The starting design is a helical minibinder of 64 residues, modelled against the GTP-dependent dephospho-CoA kinase of Hyperthermus butylicus.

Target sequence: MYHLFHSRLCLPQGLRSLLAQRMPAAKLLPNDSAVAAYARHRRVVAVGDRVSETLIRHGVKPWVMVFDCVEARRDKTCPSIPEGYAILRTRNERSTVEPGAVEVIRKALRQGHTVVRVDGEEDLLALPALLYGDVGSVVLYGLPGKGVVAAAVNREAKLLAMRVLEFFEPC

Starting binder: MKKYFMKALDKLLKKDHDDPEIKKVIKKVKKMKKEGKSDDEIMKALKKMTPEQNVSLFNNIAKI

Structure prediction before any mutation:
């Protein structure tokens, strides 16, 4: 098991457009009902405020939720945290993957029924969620204007996440 | 170092490609290797490519 995270990693200029696309071999779920139906029978790691809120509102309890709940003026609703969930907190600056945030993600993945509250931006933490998630899990993350991507955690997804993270720069 | 990415890139260099964006990337990488550039130098050059070239590169790497 590799520890790629000896220092903070920064997203290289020009790579964000890749991360704004659906991962290869991932499914695109077009609406809230599809998201809830897909998630109901799977071990889910939800990354993002919107997808987390959708799941909770439909009575689906993810294995892990990762969100920042930034006080956007139009996005007033933070996901409700189900009873019994642990709450872990971490910092992760925009366009980065912080080693401390990765360790918190790993802890959340090991214990389950855990919310990771992120001070900063959580979207790149989908990469360590794929890398360290259990095979058979699914990572759900939003693509603005398009829906929710469901990326199955398997050998191919882990290898791709590793290759993408190796392209990042220490900063 | 960057062993997983560079390993995938080396496999990519050995395949035929139809996509003109990946063909451009491969041509540049092959030239840099012939010039004796290090893996780090090649990685730096790849990070400066256009978003379309980076998308094409990673889509092809995902198939490896």
């Amino acid at each position: 098991m590799y520890h790629l995270f000896h220092s903070r990693l920064c997203l290289p200029q020009g790579l964000r457009s890749l991360l704004a696309q659906r991962m290869p071999a991932a499914k695109l779920l077009p609406n809230d009902s599809a998201v809830a139906a897909y998630a109901r029978h799977r071990r889910v790691v939800a990354v993002g405020d919107r997808v987390s809120e959708t799941l909770i509102r439909h009575g689906v309890k993810p294995w892990v939720m990762v969100f920042d709940c930034v006080e956007a003026r139009r996005d007033k609703t933070c996901p409700s945290i189900p009873e019994g969930y642990a709450i872990l907190r971490t910092r992760n600056e925009r366009s980065t993957v912080e080693p401390g945030a990765v360790e918190v993600i790993r802890k959340a993945l090991r214990q389950g029924h855990t919310v990771v509250r992120v001070d900063g931006e959580e979207d790149l933490l989908a990469l360590p969620a794929l890398l360290y998630g259990d095979v058979g899990s699914v990572v759900l993350y939003g693509l603005p204007g398009k829906g929710v991507v469901a990326a199955a955690v398997n050998r191919e997804a882990k290898l791709l996440a590793m290759r993408v993270l190796e392209f990042f720069e220490p900063c | 170092m960057k062993k997983y990415f560079m390993k995938a890139l080396d496999k990519l260099l050995k395949k035929d490609h139809d996509d003109p964006e990946i063909k451009k990337v491969i041509k540049k990488v092959k030239k840099m290797k012939k010039e004796g550039k290090s893996d780090d130098e090649i990685m730096k050059a790849l990070k400066k490519m256009t978003p379309e070239q980076n998308v094409s590169l990673f889509n092809n790497i995902a198939k490896i």

On helix 1 of the binder, Y4, F5 and A8 lie along the target helix running from L159 to F167. From helix 3, M43, L46 and K47 gather around target F167. Helix 4 sets V55, F58, I61 and A62 against a largely hydrophobic surface that includes target L15, L18, P24, L160 and V164. Every structure and binding outcome here is computed, with no measurement behind it. Each step is made on the current lead and compared with it, beginning with this design.

The first step changes Y to L at position 4 and A to W at position 8, and the binder is predicted to bind far more loosely. Y4 lies against target L159, M162 and E166, and A8 against R163, but the variant has no reliable placement. Leucine may cover too little surface, or tryptophan may crowd a space suited to alanine. The pair is dropped.

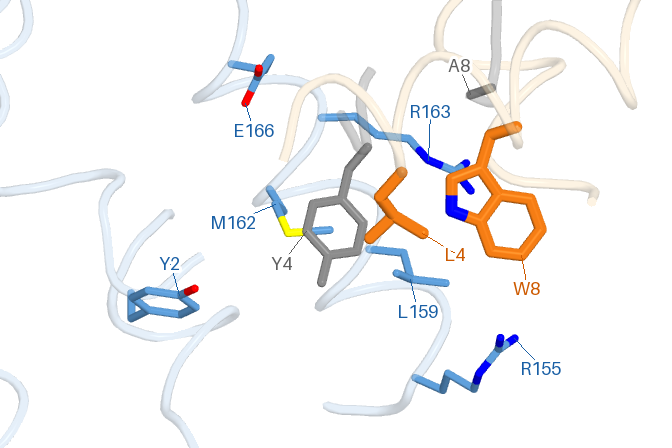
Y to L at position 4 and A to W at position 8 near target L159, M162, R163 and E166, with old side chains gray, new ones orange and target residues blue. Only one of the repeated predictions is pictured each time, with dashes for its possible hydrogen bonds; a bond that most other predictions lack is treated as absent in the text.

N to Y at position 59 is a predicted loss for binding. This helix 4 asparagine only grazes target Q21 and P24, and with tyrosine the complex becomes uncertain. A large ring may be hard to accommodate at this edge, so N59 stays.

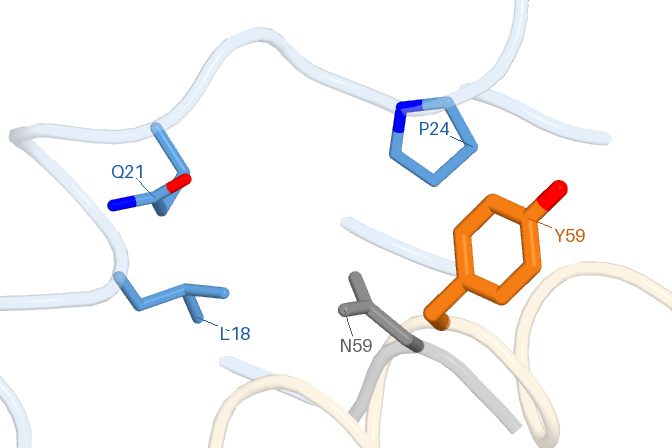
N to Y at position 59, with target L18, Q21 and P24.

After N to D at position 54 and N to P at position 59, computed binding is sharply reduced. Both asparagines touch the target lightly, N54 near G14, L15 and F167, and the variant finds no convincing fit. Proline could disrupt helix 4, and aspartate brings charge close to nonpolar groups, but the effects cannot be separated. Neither is kept.

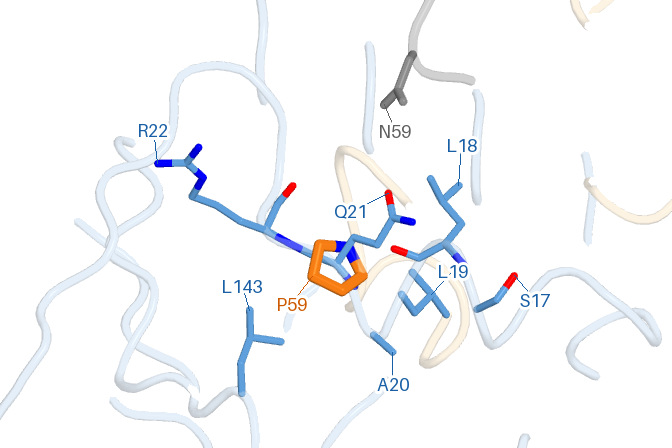
N to P at position 59, laid onto the earlier design's pose, with target residues including L18, Q21 and R22.

What I to L at position 64 does is leave predicted affinity about where it was. The terminal isoleucine brushes target R163, while leucine makes no lasting contact. Nearby, R163 loses its contacts with binder I61, gains a hydrogen bond to the backbone of Y4 and comes close to the like charge of K11. With no net benefit, I64 remains.

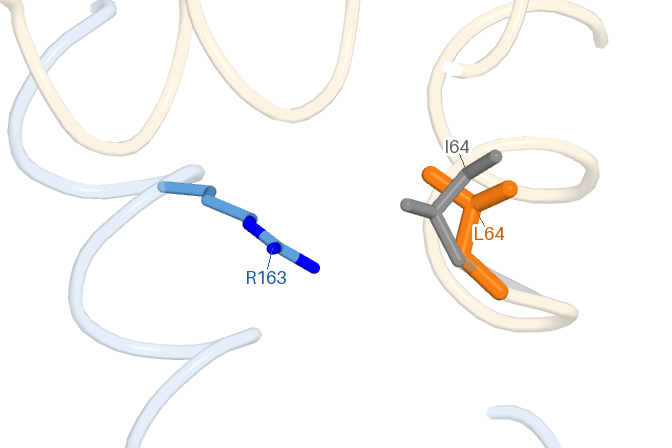
I to L at position 64, with target R163.

When F to W at position 5 is applied, binding is expected to weaken. F5 rests on target F167 while its backbone hydrogen-bonds to E166, and the tryptophan variant cannot be placed with confidence. The larger indole probably fits this space poorly, and the lead keeps F5.

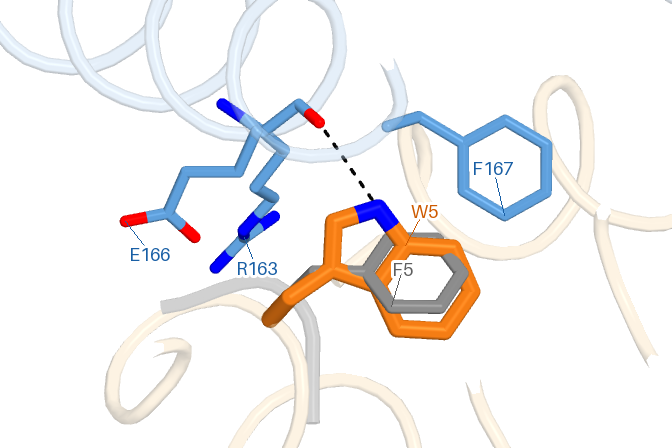
F to W at position 5, with target R163, E166 and F167.

With M to L at position 43 and L to Y at position 46, the modelled binder holds the target much more loosely. Both original helix 3 residues press on target F167, and no dependable complex emerges once they change. A branched leucine or a bulky tyrosine could each distort the pocket around that ring. Both are discarded.

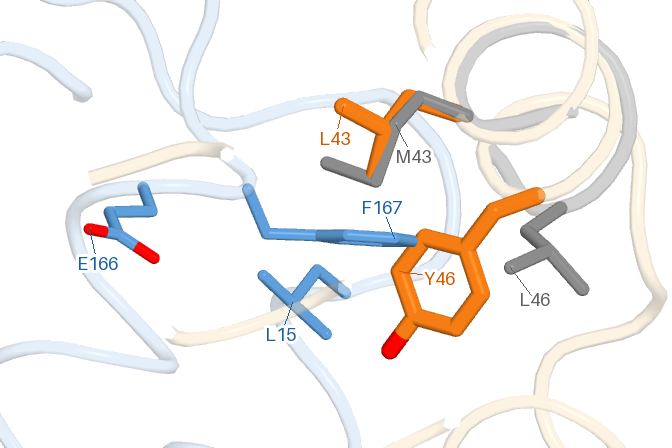
M to L at position 43 and L to Y at position 46, laid onto the earlier design's pose, with target L15, E166 and F167.

L to D at position 46 is a large predicted loss. Leucine offers target F167 a hydrocarbon surface, whereas the aspartate variant settles into no clear position. A short, charged side chain is probably costly to bury beside that ring, and it is not retained.

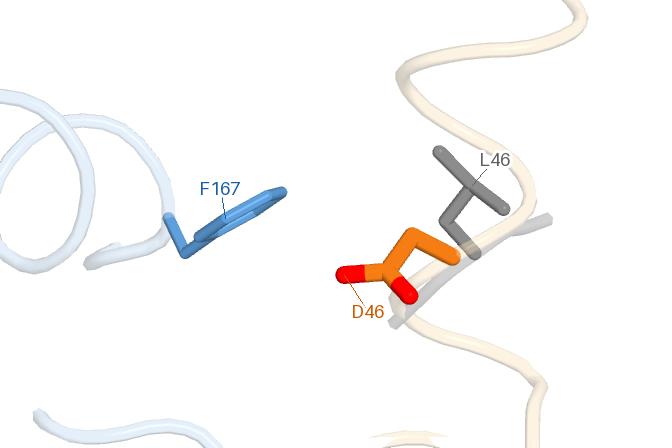
L to D at position 46, with target F167.

Predicted binding after P to Y at position 51 falls steeply. The proline, at the start of helix 4, just reaches target G14 and S17, and with tyrosine the binder's placement is uncertain. There may be too little room for an aromatic ring so near the target backbone. The lead is unchanged.

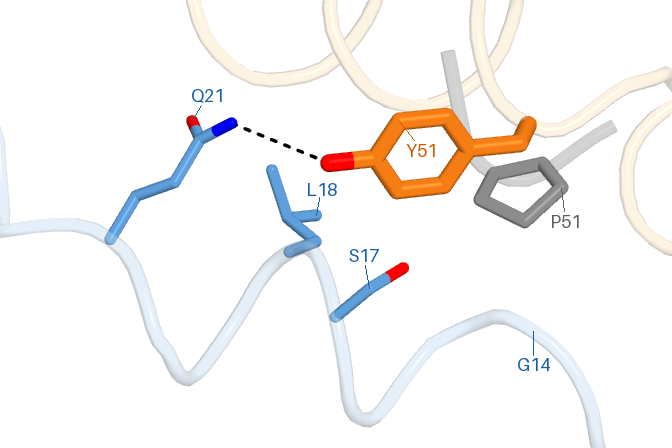
P to Y at position 51, with target G14, S17, L18 and Q21.

The effect of Y to K at position 4 is to lower predicted affinity. Tyrosine spreads across target L159, M162 and E166, and the lysine variant yields no trustworthy complex, despite offering a charge opposite to E166. Together with the earlier leucine variant, this suggests that the broad ring matters, and Y4 stays.

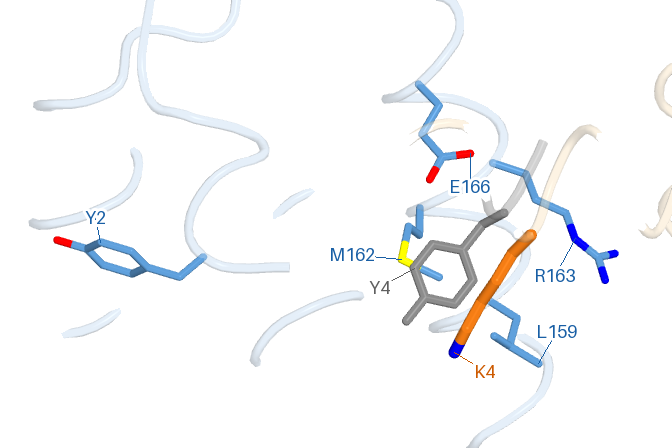
Y to K at position 4, with target L159, M162, R163 and E166.

When L to A at position 46 is made, binding should weaken greatly. The leucine's contact with target F167 gives way to a complex that cannot be confidently modelled. Alanine adds no charge, so lost hydrophobic bulk seems enough to do the damage, whether at the interface or within the binder's fold. L46 is kept.

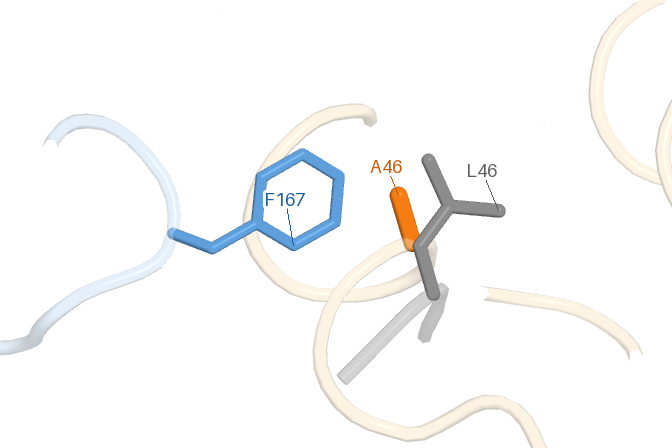
L to A at position 46, with target F167.

Once K to R at position 47 is introduced, the binder is predicted to bind far more tightly. Lysine lies against target F167 and E169, with a hydrogen bond to the F167 backbone and a salt bridge to E169. Arginine gives up the salt bridge but keeps the rest, reaches P12 and adds a hydrogen bond to the F168 backbone. Its flat guanidinium group, with several donors, plausibly suits the carbonyls at the end of this target helix. Elsewhere, binder F5 gains contact with E166, and K2 loses its hydrogen bond to that residue's backbone. This variant becomes the current lead.

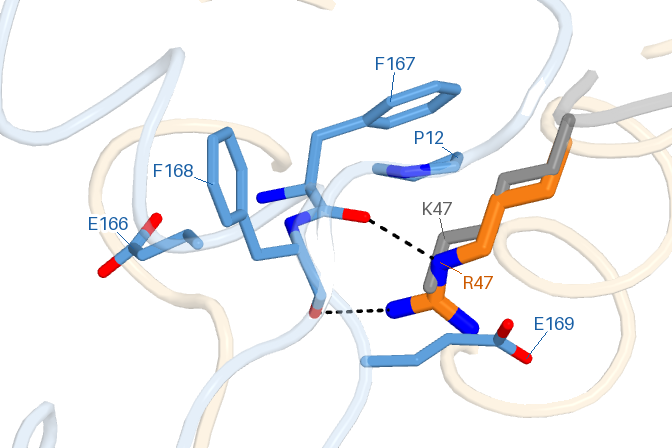
K to R at position 47, with target P12, E166, F167, F168 and E169.

I to V at position 64 is essentially binding-neutral in the prediction. Both side chains merely skim target R163. As with leucine, the exact shape of this terminal residue seems to matter little, and the lead keeps isoleucine.

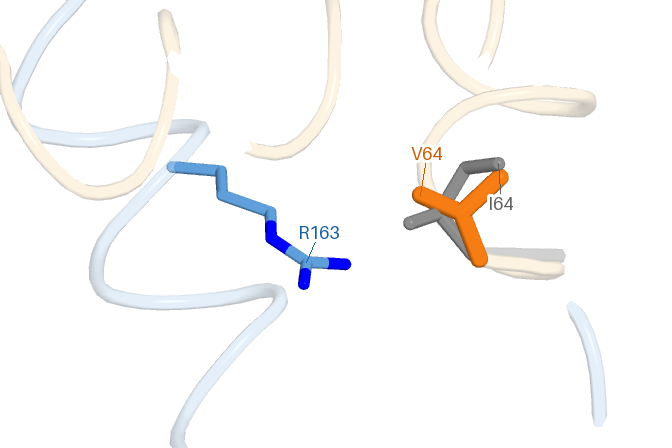
I to V at position 64, with target R163.

Following P to V at position 51 and F to P at position 58, computed binding is greatly reduced. P51 is peripheral, but F58 nestles among target L15, L18, V164 and F167, and the variant has no well-defined placement. Removing that ring and putting proline inside helix 4 is the likelier cause, although valine may contribute. Neither goes forward.

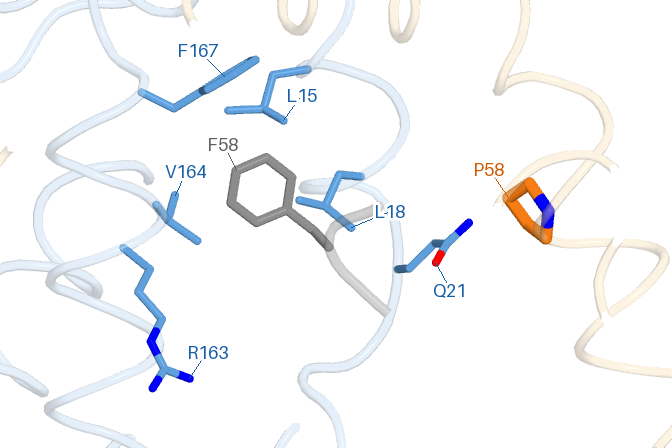
F to P at position 58, laid onto the earlier design's pose, with target L15, L18, V164 and F167.

K to Y at position 2 raises predicted affinity. In the current lead, this lysine in the binder's opening loop hardly reaches target E166, while tyrosine lies against it. The ring probably gives the glutamate a broader surface to rest on. Although the backbone of binder I61 loses its hydrogen bond to target R163, the variant takes over as the current lead.

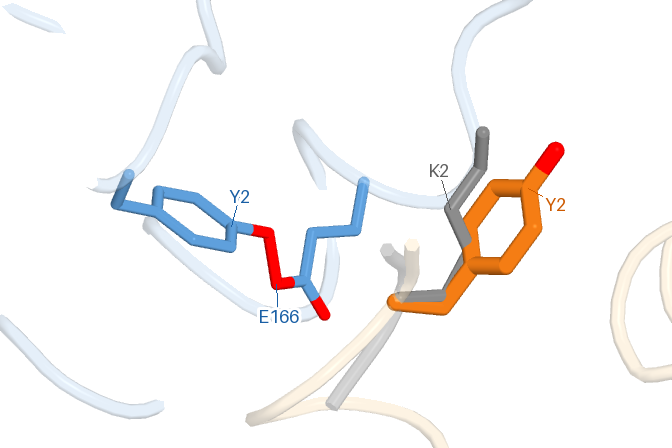
K to Y at binder position 2, with E166 and the target's own Y2.

When F to I at position 5 is applied, binding is expected to persist about unchanged. Isoleucine preserves the contacts with target E166 and F167, including the hydrogen bond from its own backbone. It loses touch with R163, which gains a hydrogen bond to the backbone of binder Y4. The site appears to accept a hydrophobic residue of moderate size more readily than tryptophan. F5 stays.

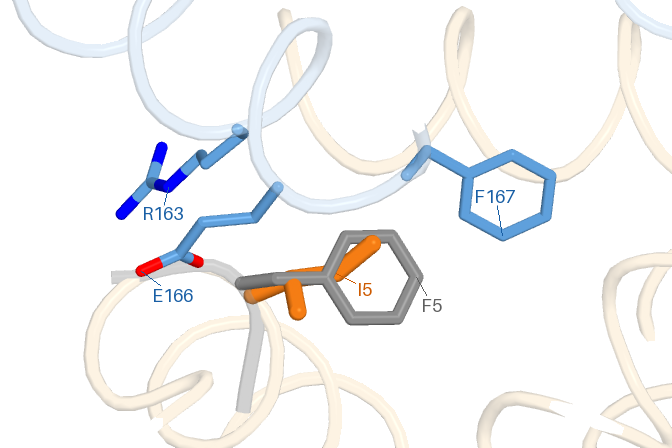
F to I at position 5, with target R163, E166 and F167.

With Y to L at position 2, the binder is modelled to bind much more loosely. Tyrosine's contact with target E166 dwindles to a light touch, as with the earlier lysine. Hydrophobicity alone seems insufficient here, though one weakened contact hardly explains so large a drop. The lead retains tyrosine.

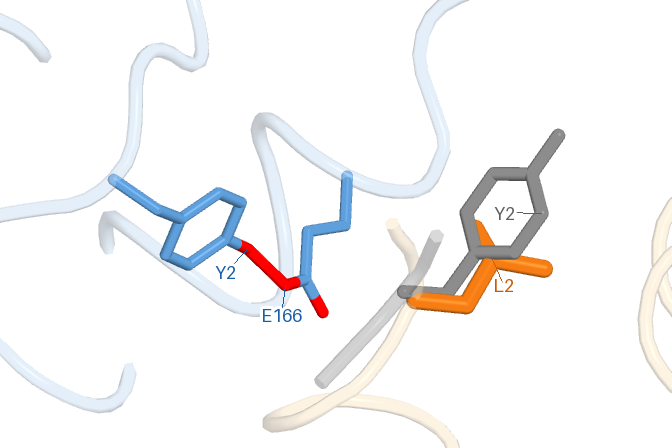
Y to L at binder position 2, with E166 and the target's own Y2.

T to P at position 50 is a predicted gain for binding. Neither residue makes sustained contact with the target, so the contacts do not explain the result. Proline may stiffen the loop between helices 3 and 4 in a useful shape. The substitution enters the current lead.

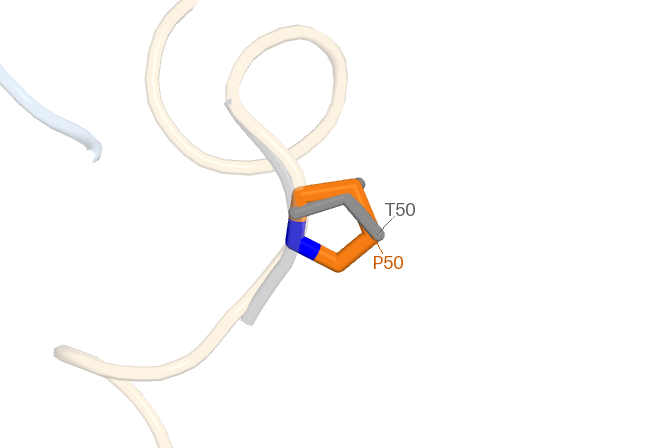
T to P at position 50, with no target residue close enough to be drawn.

After L to I at position 46 and A to G at position 62, predicted binding drops sharply. Isoleucine still meets target F167, but glycine scarcely reaches P24 and L160, where alanine rested. Along helix 4, N54 loses the contact and hydrogen bond it now makes with target G14, and V55 leaves L18, although I61 regains its hydrogen bond to R163. Glycine may loosen the helix, or isoleucine's branching may shift it. The pair is set aside.

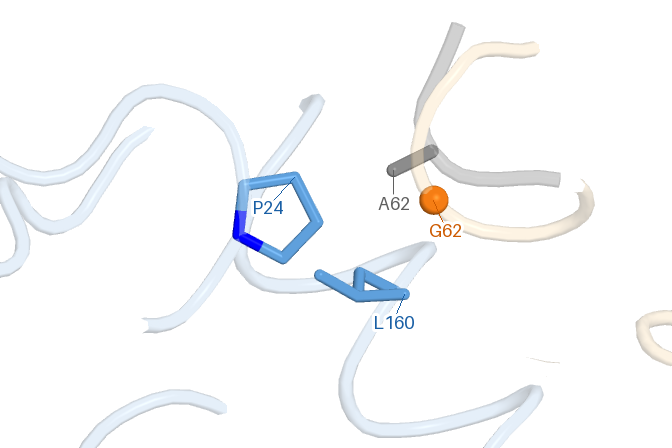
A to G at position 62, with target P24 and L160.

Together, P to S at position 51 and N to Q at position 54 raise predicted affinity. Where proline only grazed the target, serine sits against G14 and hydrogen-bonds to its backbone and to S17. Glutamine keeps asparagine's contacts with G14 and F167 but gives up the hydrogen bond to G14. Binder F58 also gains contact with target R163, while V55 loses touch with S17. A small hydroxyl plausibly suits this polar spot better than the tyrosine tried earlier, but neither substitution can take sole credit. Both are carried forward.

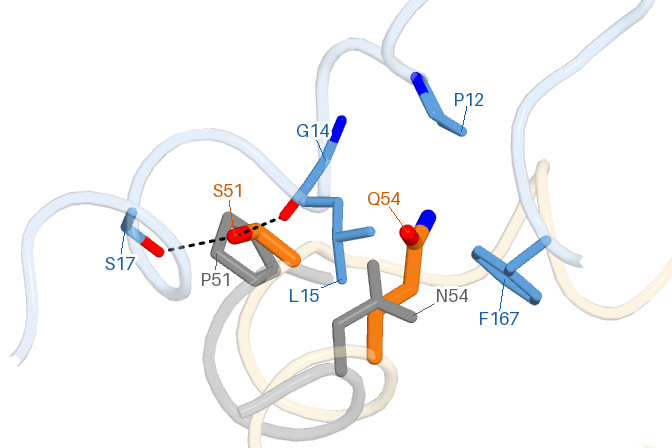
P to S at position 51 and N to Q at position 54, with target P12, G14, L15, S17 and F167.

This lead is the best design overall, with a confidently modelled interface and far stronger predicted binding than the start. Its substitutions leave it with Y2, R47, P50, S51 and Q54.

Final binder: MYKYFMKALDKLLKKDHDDPEIKKVIKKVKKMKKEGKSDDEIMKALRKMPSEQQVSLFNNIAKI

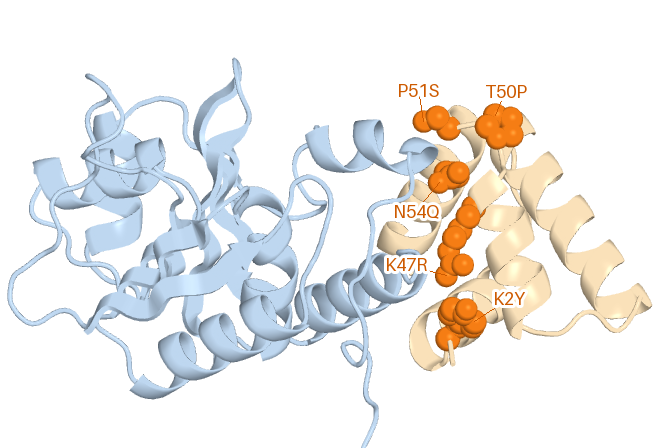
The whole final complex, with the target pale blue, the binder pale orange and the side chains that differ from the start as orange spheres.

The predictions favor a binder that encloses target F167 in hydrophobic side chains, here F5, M43, L46 and F58. Position 46 does best with leucine, and position 5 takes phenylalanine or isoleucine. F58 also covers target L15, L18 and V164, flanked by V55 on L18 and A62 on P24, though these three binder residues were never varied alone.

Around that core, the predictions favor arginine at binder position 47, bonding to the backbone of target E166, F167 and F168, and tyrosines at positions 2 and 4 against E166 and its neighbors. They also favor proline at loop position 50 and the pairing of S51 with Q54 beside target G14 and S17. Position 64 is indifferent among the branched residues tried.

The substitutions to avoid, on these predictions, are alanine or aspartate at position 46, tryptophan at 5, tyrosine at 51 or 59, lysine at 4 and leucine at 2. Proline or glycine within helix 4 also calls for caution, although each was introduced only alongside another change.